# Mutating a nanobody against a Bacillaceae helix-turn-helix protein

The target was a helix-turn-helix protein from Bacillaceae.

Target sequence: MKDVNVILINLDFLKAYLKDKDISQSQFADKVGVTQTTVNRIMNGKRNPGGKFIAGVLRSFNDLSFDEVFYYDKALSTE

Starting nanobody, numbered sequentially along the chain: QVQLVESGGGLVQAGGSLRLSCAASGSGTSNLNWGWYRQAPGKQRDFLAVITRRDRILYADSVKGRFTISRDNAKNTAYLQMNSLKVEDTAVYYCAASRGSERLWAYWGQGTQVTVSS

Here is the predicted structure of the unmutated complex.
């Protein structure tokens, strides 16, 4: 088995950040360039962030850094 | 490995104040992200506050304006100043920490009890 890296989202941080800035999920979805449904699923832990979401967040919120919003985690592969 | 130890918990009357400390020891304790959480009996763990290694501070709405997170990098210690305490603040309080590229909240303390009496 090998460890593989996955990218996860710091949901506690992101939720607190959006609340602090008074940004709705709809406004967030527009800024990031994803659907409101996608944002809802991510915020409820039902979907991991994809490359479009990650790039959209960092491009649209230039005060955020990757390691504030996201983190690497190791997952076992069956390879 | 980083080990975290909370202190400063105890019994306090409503309206009172407490200051919690979380001391980190071990290797690689510089430049940490710090978080505070709490868990009341029968409830899920609640996020309270974060101070990132970039000095960004955010609070949960339930404690905003009453709690203040801070840190002293020279002592590898984070603090939670808790003012205007309510009975609802009764819980075990945990500190958490991580390095920038590590799994988020890779390190947790064992917890310190805070009990707020009416």
């Amino acid at each position: 088995m090998k460890d593989v890296n996955v990218i996860l989202i710091n949901l506690d941080f992101l939720k607190a950040y959006l609340k602090d800035k008074d940004i709705s999920q709809s406004q967030f979805a527009d800024k990031v360039g994803v659907t409101q449904t996608t944002v809802n699923r991510i915020m409820n832990g039902k979907r991991n962030p994809g490359g479009k979401f990650i790039a959209g967040v960092l491009r649209s919120f230039n005060d955020l850094s990757f390691d504030e919003v996201f983190y690497y985690d190791k997952a076992l592969s069956t390879e | 490995q980083v080990q975290l130890v909370e202190s400063g918990g105890g019994l306090v009357q409503a309206g009172g104040s407490l200051r919690l400390s979380c001391a980190a020891s071990g290797s690689g304790t510089s430049n940490l992200n710090w978080g505070w959480y709490r868990q009341a009996p029968g409830k899920q763990r609640d996020f309270l506050a974060v101070i990132t290694r970039r000095d960004r501070i955010l609070y949960a709405d339930s404690v905003k304006g009453r709690f203040t997170i801070s840190r002293d990098n020279a002592k590898n210690t984070a603090y939670l100043q808790m003012n205007s305490l309510k009975v609802e603040d009764t819980a075990v309080y945990y500190c958490a920490a991580s390095r920038g590229s590590e799994r988020l909240w890779a390190y947790w303390g064992q917890g310190t009890q805070v009990t707020v009496s009416s």

Every structure and outcome here is a computed prediction, and none was checked by experiment.

## Design 1: L58T

L58T scored far below the running best, which was the starting nanobody. In CDR2, L58 had rested against the target's helical residues F13, A16, Y17 and D20. With threonine, no reliable pose emerged. A shorter, more polar side chain probably could not cover this largely hydrophobic patch.

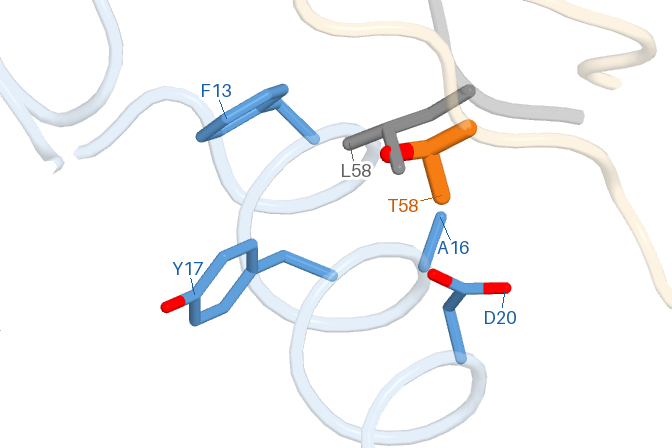
L58T beside target F13, A16, Y17 and D20, with the old side chain gray, the new one orange and target residues blue. In every panel, a dashed line is a polar contact in that particular model; the description keeps to bonds found in a majority of the models.

## Design 2: L58E

Changing the same leucine with L58E also scored far below the running best, and the complex could not be modelled with confidence. Glutamate has the length that threonine lacks, but it would bring a negative charge against the target's aromatic rings and close to its acidic D20.

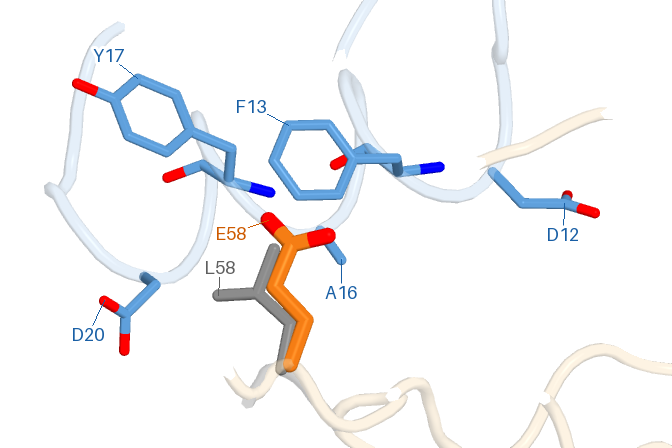
L58E laid onto the earlier pose, with target D12, F13, A16, Y17 and D20.

## Design 3: T52S+E102Y+L104P

T52S+E102Y+L104P scored below the running best. In CDR2, T52 had touched target F13 and hydrogen-bonded to target E68, whereas serine only grazed E68. In CDR3, Y102 remained as peripheral as the glutamate, and P104 kept leucine's contacts with target N10 and Y71. The weakened contact at 52 is a plausible cause, though it was not tested alone.

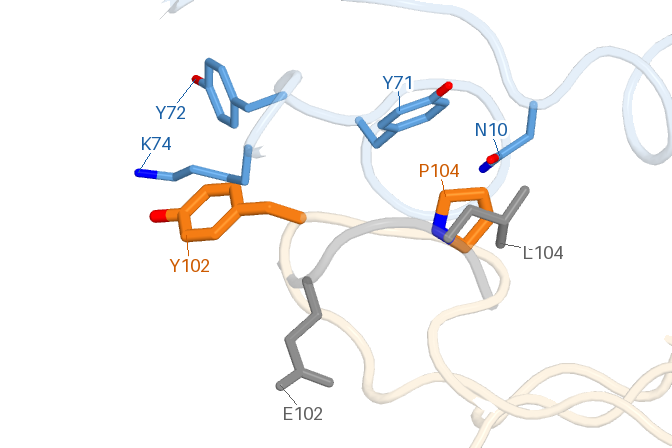
L104P and E102Y near target N10, Y71, Y72 and K74.

## Design 4: R56P

With R56P, the nanobody scored below the running best. This CDR2 arginine had lain against target F13 and E68, formed salt bridges with D63 and E68, and hydrogen-bonded to the D63 backbone. Proline touched only target S65. The pose shifted, pulling framework residues Y37 and F47 off target D12, perhaps because proline restricts the loop's backbone.

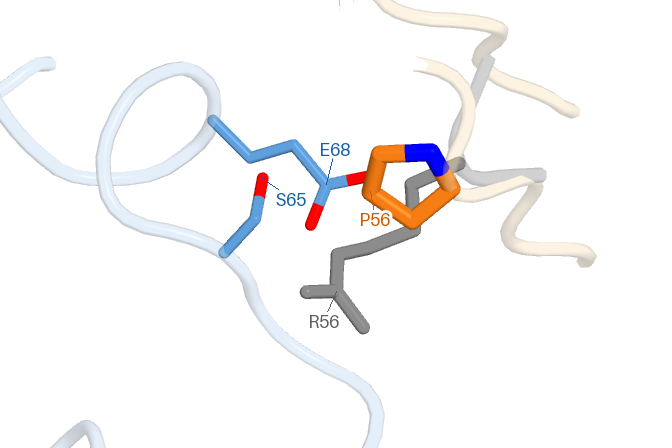
R56P near target S65 and E68, with the old binder laid onto the new pose.

## Design 5: R54S+S101G+L104G

R54S+S101G+L104G scored about level with the running best and was not kept. In CDR2, S54 traded arginine's packing against target S65 and E68 for a hydrogen bond to E68. G104 largely lost leucine's contacts, but the nanobody's G101 and R103 gained backbone hydrogen bonds with the target's strand residue Y72. Gains and losses may have cancelled.

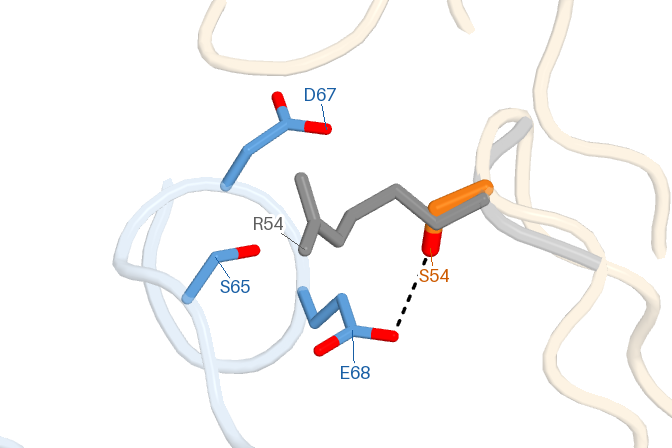
R54S with target S65, D67 and E68.

## Design 6: R56T+R103Y+L104Y

The combination R56T+R103Y+L104Y roughly tied the running best, which stayed in place. T56 gave up arginine's salt bridges but still touched target F13 and hydrogen-bonded to E68, while the nanobody's R54 picked up a salt bridge to E68. In CDR3, Y103 exchanged a salt bridge with target D73 for packing against Y71, K74 and S77. Y104 touched target Y71 but not N10.

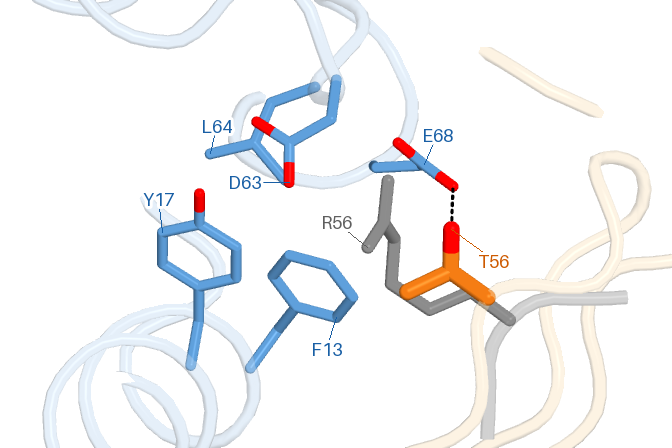
R56T among target F13, Y17, D63, L64 and E68.

## Design 7: S101Y

S101Y scored above the running best and was carried forward. The CDR3 serine had scarcely reached target Y72. Tyrosine nestled against target F66, D67 and Y72, and its backbone hydrogen-bonded to that of Y72. The large ring probably helped by covering an unused, partly aromatic surface. Nearby, the nanobody's R103 moved from packing on target D73 to packing and hydrogen bonding with Y71.

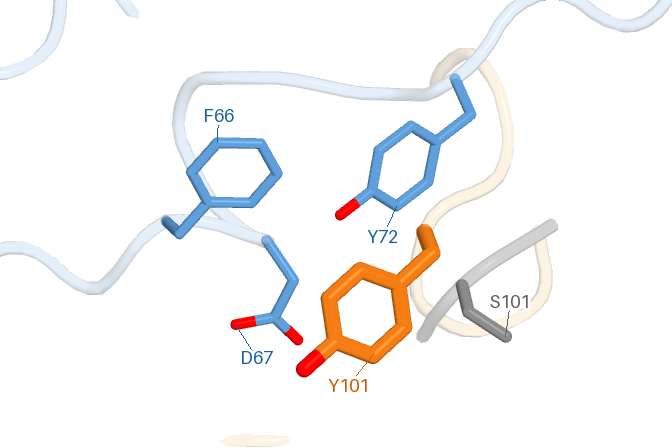
S101Y with target F66, D67 and Y72.

## Design 8: R103K

Made on the S101Y nanobody, R103K scored about the same as the running best and was not adopted. Lysine still lay against target Y71, although arginine's hydrogen bond to it disappeared, as did the backbone bond between nanobody Y101 and target Y72. A long, positively charged side chain seemed sufficient here.

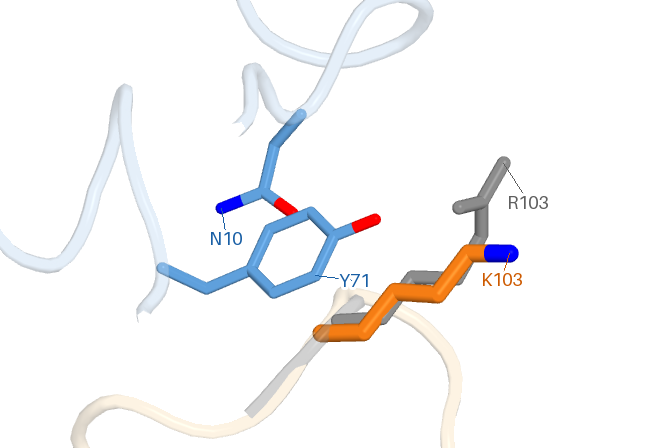
R103K near target N10 and Y71.

## Design 9: L104D

L104D scored below the running best. The leucine had been touching target N10 and F13, with a backbone hydrogen bond to N10. Aspartate also hydrogen-bonded to N10, but touched Y71 in place of F13, and the nanobody's R103 lost its hydrogen bond to Y71. Shielding a carboxylate from water on this already acidic surface was probably costly.

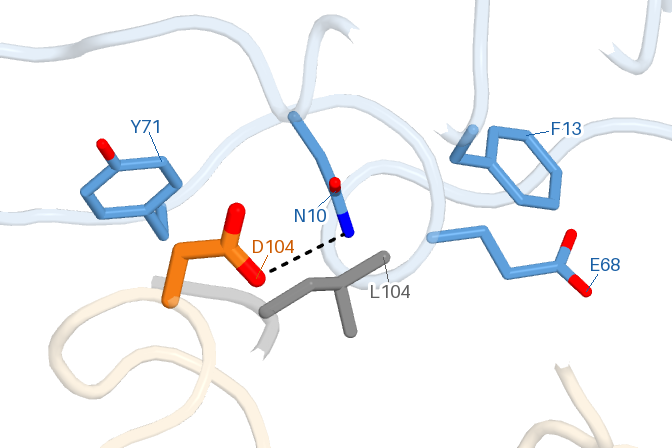
L104D among target N10, F13, E68 and Y71.

## Design 10: L58I+Y101I+L104G

Together, L58I+Y101I+L104G scored far below the running best, with no dependable pose to inspect. The mutations replaced the side chains covering the target's F13 and Y17 patch, its F66 and Y72 patch, and N10. Earlier results at 58 make isoleucine's different branching a suspect, but the three effects cannot be separated.

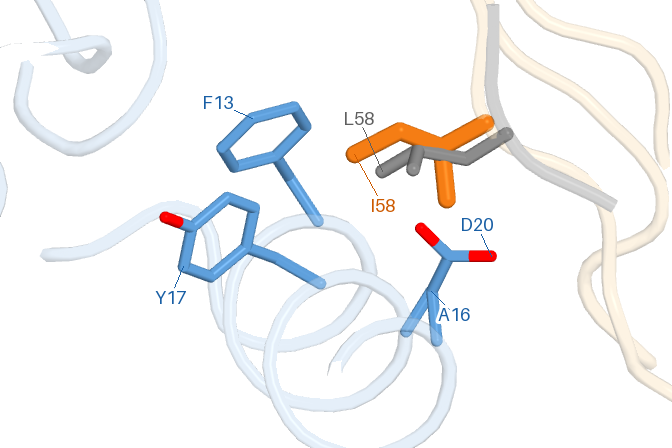
L58I with target F13, A16, Y17 and D20.

## Design 11: R56T+S98T+L104P

The nanobody carrying R56T+S98T+L104P scored below the running best. T56 again kept contact with target F13 and E68 while losing the salt bridges. CDR3 position 98 had no lasting target contact before or after. Proline, which has no backbone NH, lost the hydrogen bond from 104 to target N10 and touched Y71 instead of F13. R56T had appeared in a level design, so it may not explain the drop.

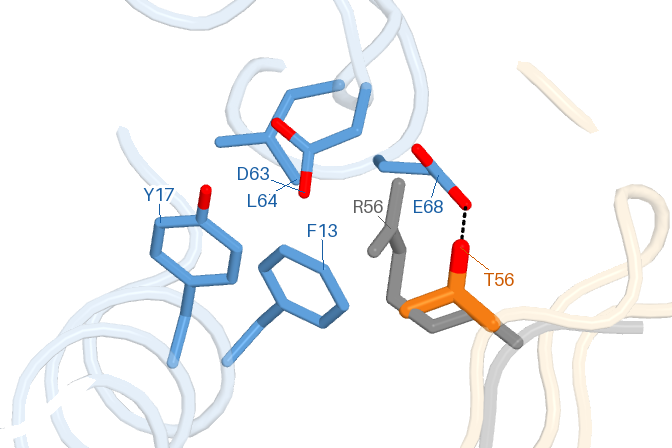
R56T beside target F13, Y17, D63, L64 and E68.

## Design 12: R103L

On its own, R103L scored below the running best. Arginine had packed and hydrogen-bonded with target Y71, while leucine merely brushed Y71, Y72 and D73. The nanobody's L104 also lost its backbone bond to target N10. Since lysine was tolerated, leucine may have lacked the reach or charge to suit this strand.

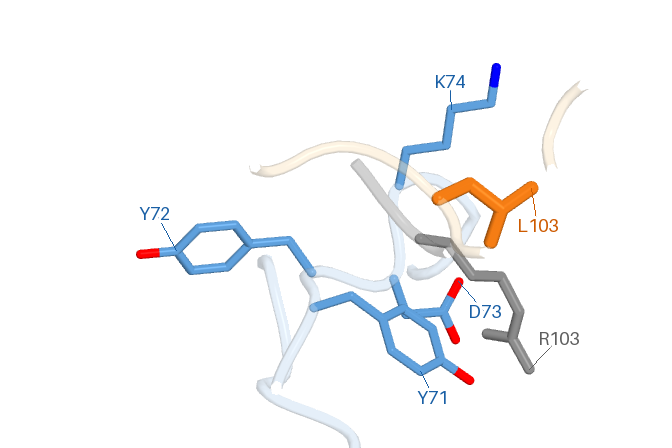
R103L near target Y71, Y72, D73 and K74, with the old binder laid onto the new pose.

## Design 13: R54T

R54T scored below the running best. By now, R54 was packing against target S65 and E68, hydrogen-bonding to S65 and forming a salt bridge with D67. Threonine kept only a faint touch on E68, and nanobody Y101 lost its backbone bond to target Y72. Unlike the earlier serine, it made no compensating hydrogen bond, which may have mattered.

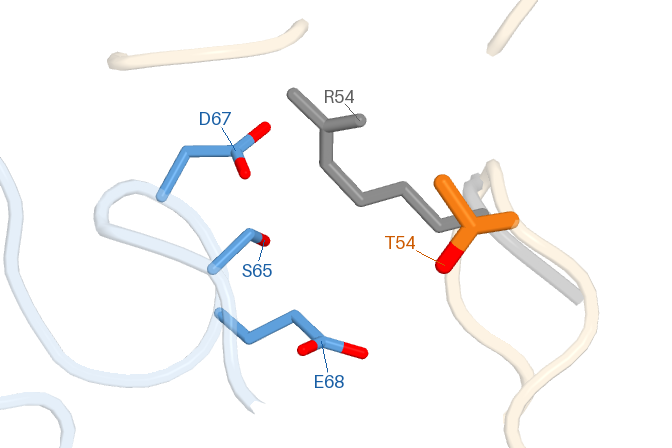
R54T with target S65, D67 and E68.

## Design 14: Y101M

Y101M scored on a par with the running best, so tyrosine stayed. Methionine reproduced the packing against target F66, D67 and Y72, along with the backbone bond to Y72. This suggests that the position needed hydrophobic bulk more than a ring or a hydroxyl.

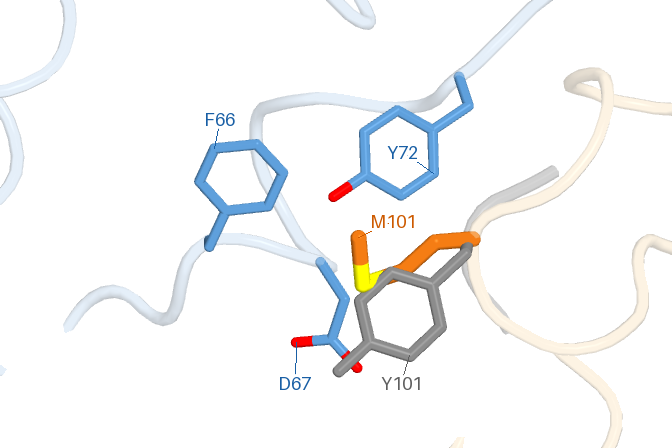
Y101M against target F66, D67 and Y72.

## Design 15: R53K+R56K+Y101F

R53K+R56K+Y101F scored about even with the running best and was set aside. In CDR2, K53 preserved the salt bridge to target D67. K56 kept the one to D63 and touched F13 and L64, leaving E68 to pair with the nanobody's R54. F101 packed as tyrosine had, though without the backbone bond. Conserving charge and bulk apparently conserved most of the interface.

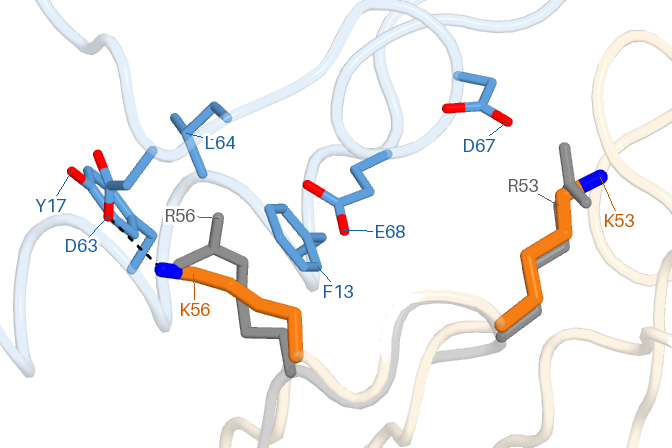
R56K and R53K with target F13, Y17, D63, L64, D67 and E68.

## Design 16: R53N

The single mutation R53N scored below the running best. Short, neutral asparagine hardly reached target D67, so the salt bridge vanished, and CDR3 also lost hydrogen bonds to target Y71 and N10. Taken with the lysine result, this points to a preference for positive charge at 53.

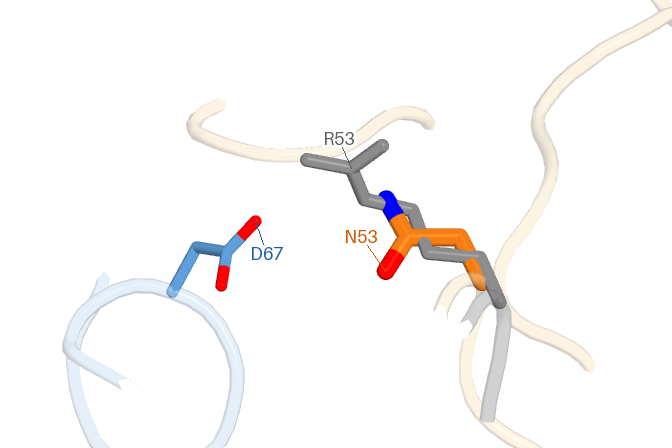
R53N beside target D67.

## Design 17: R56L+Y101I+E102T

R56L+Y101I+E102T scored much the same as the running best and was not retained. L56 kept only the contact with target F13, while nanobody R54 switched its salt bridge from D67 to E68. I101 lost target F66 but held D67, Y72 and the backbone bond, and position 102 stayed marginal. The salt bridges at 56 thus looked dispensable in this combination.

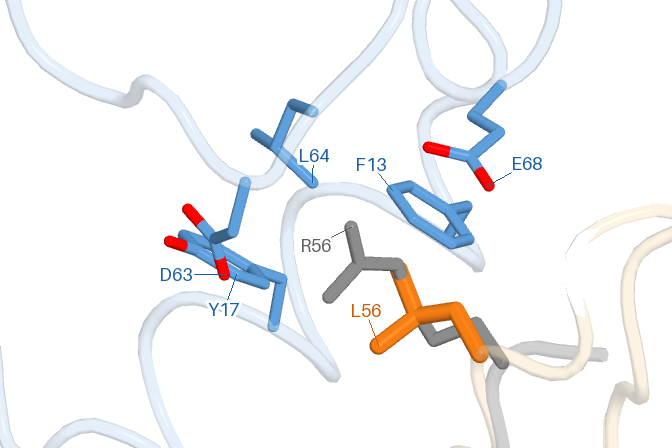
R56L among target F13, Y17, D63, L64 and E68.

## Design 18: T29V+E102Y+L104Y

T29V+E102Y+L104Y scored above the running best and took its place. Position 29, in CDR1, had no stable target contact either way. Y102 settled against target Y72 and K74, where glutamate had barely engaged the target. Y104 kept N10, left F13, and added packing on E68 and Y71 plus a hydrogen bond to the E68 backbone. Nanobody R103 now paired its backbone with target Y72.

The rings probably extended coverage of the strand. Neither can take sole credit, however, and each had appeared without a gain in combinations lacking Y101.

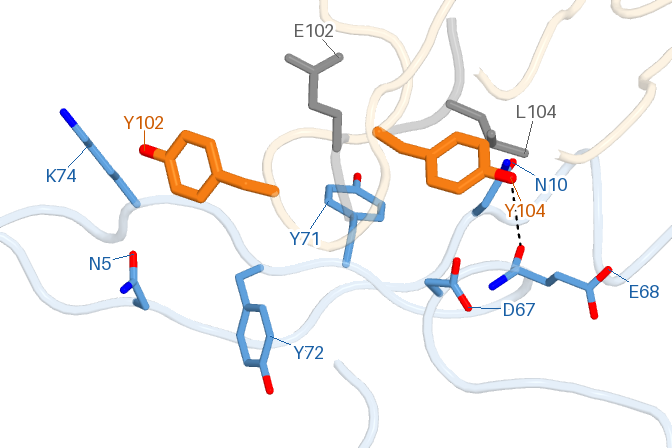
L104Y and E102Y with target N5, N10, D67, E68, Y71, Y72 and K74.

## Design 19: N33S

Added to that design, N33S scored above the running best and was kept. The CDR1 asparagine had only skimmed target D67, and serine made no persistent target contact. The contacts do not explain this gain.

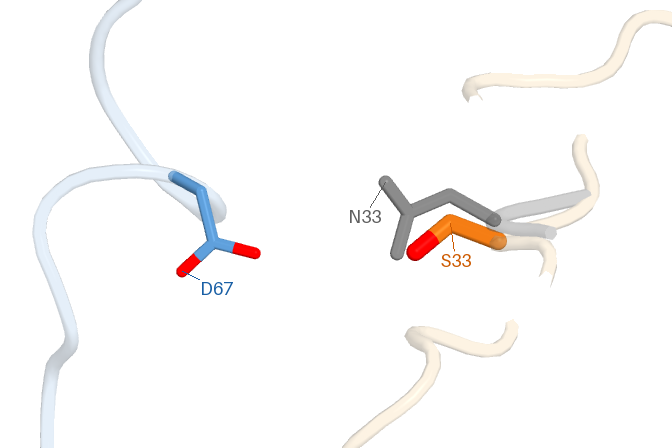
N33S near target D67.

## What the predictions favor for this target

The best design overall carried T29V+N33S+S101Y+E102Y+L104Y. It scored far above the starting nanobody and had a confidently predicted interface.

Final sequence: QVQLVESGGGLVQAGGSLRLSCAASGSGVSNLSWGWYRQAPGKQRDFLAVITRRDRILYADSVKGRFTISRDNAKNTAYLQMNSLKVEDTAVYYCAASRGYYRYWAYWGQGTQVTVSS

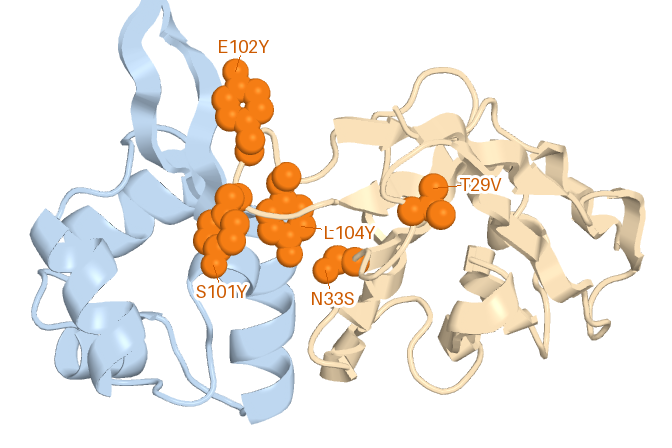
The final complex, with the target pale blue, the binder pale orange and side chains that differ from the start as orange spheres.

The predictions favor leucine at nanobody position 58, against target F13, A16, Y17 and D20. Every design that replaced it lost a reliable pose. Around it, framework Y37 and F47 met target D12, while D61 and K64 paired with target K19 and D20, though these positions were never mutated.

Facing the target's acidic D63, D67 and E68, the predictions favor a positively charged CDR2: arginine or lysine at 53 and arginine at 54, with T52 hydrogen-bonding to E68. Position 56 accepted lysine, threonine or leucine in some combinations, each retaining contact with target F13.

In CDR3, they favor a bulky, hydrophobic side chain at 101 against target F66 and D67, arginine or lysine at 103, and backbone hydrogen bonds to target Y72. The best design added tyrosines at 102 and 104 along the target's strand, and serine at 33 for reasons that remain unclear.

The predictions argue against short or acidic replacements at 58, proline at 56, asparagine at 53, threonine at 54, leucine at 103 and aspartate at 104.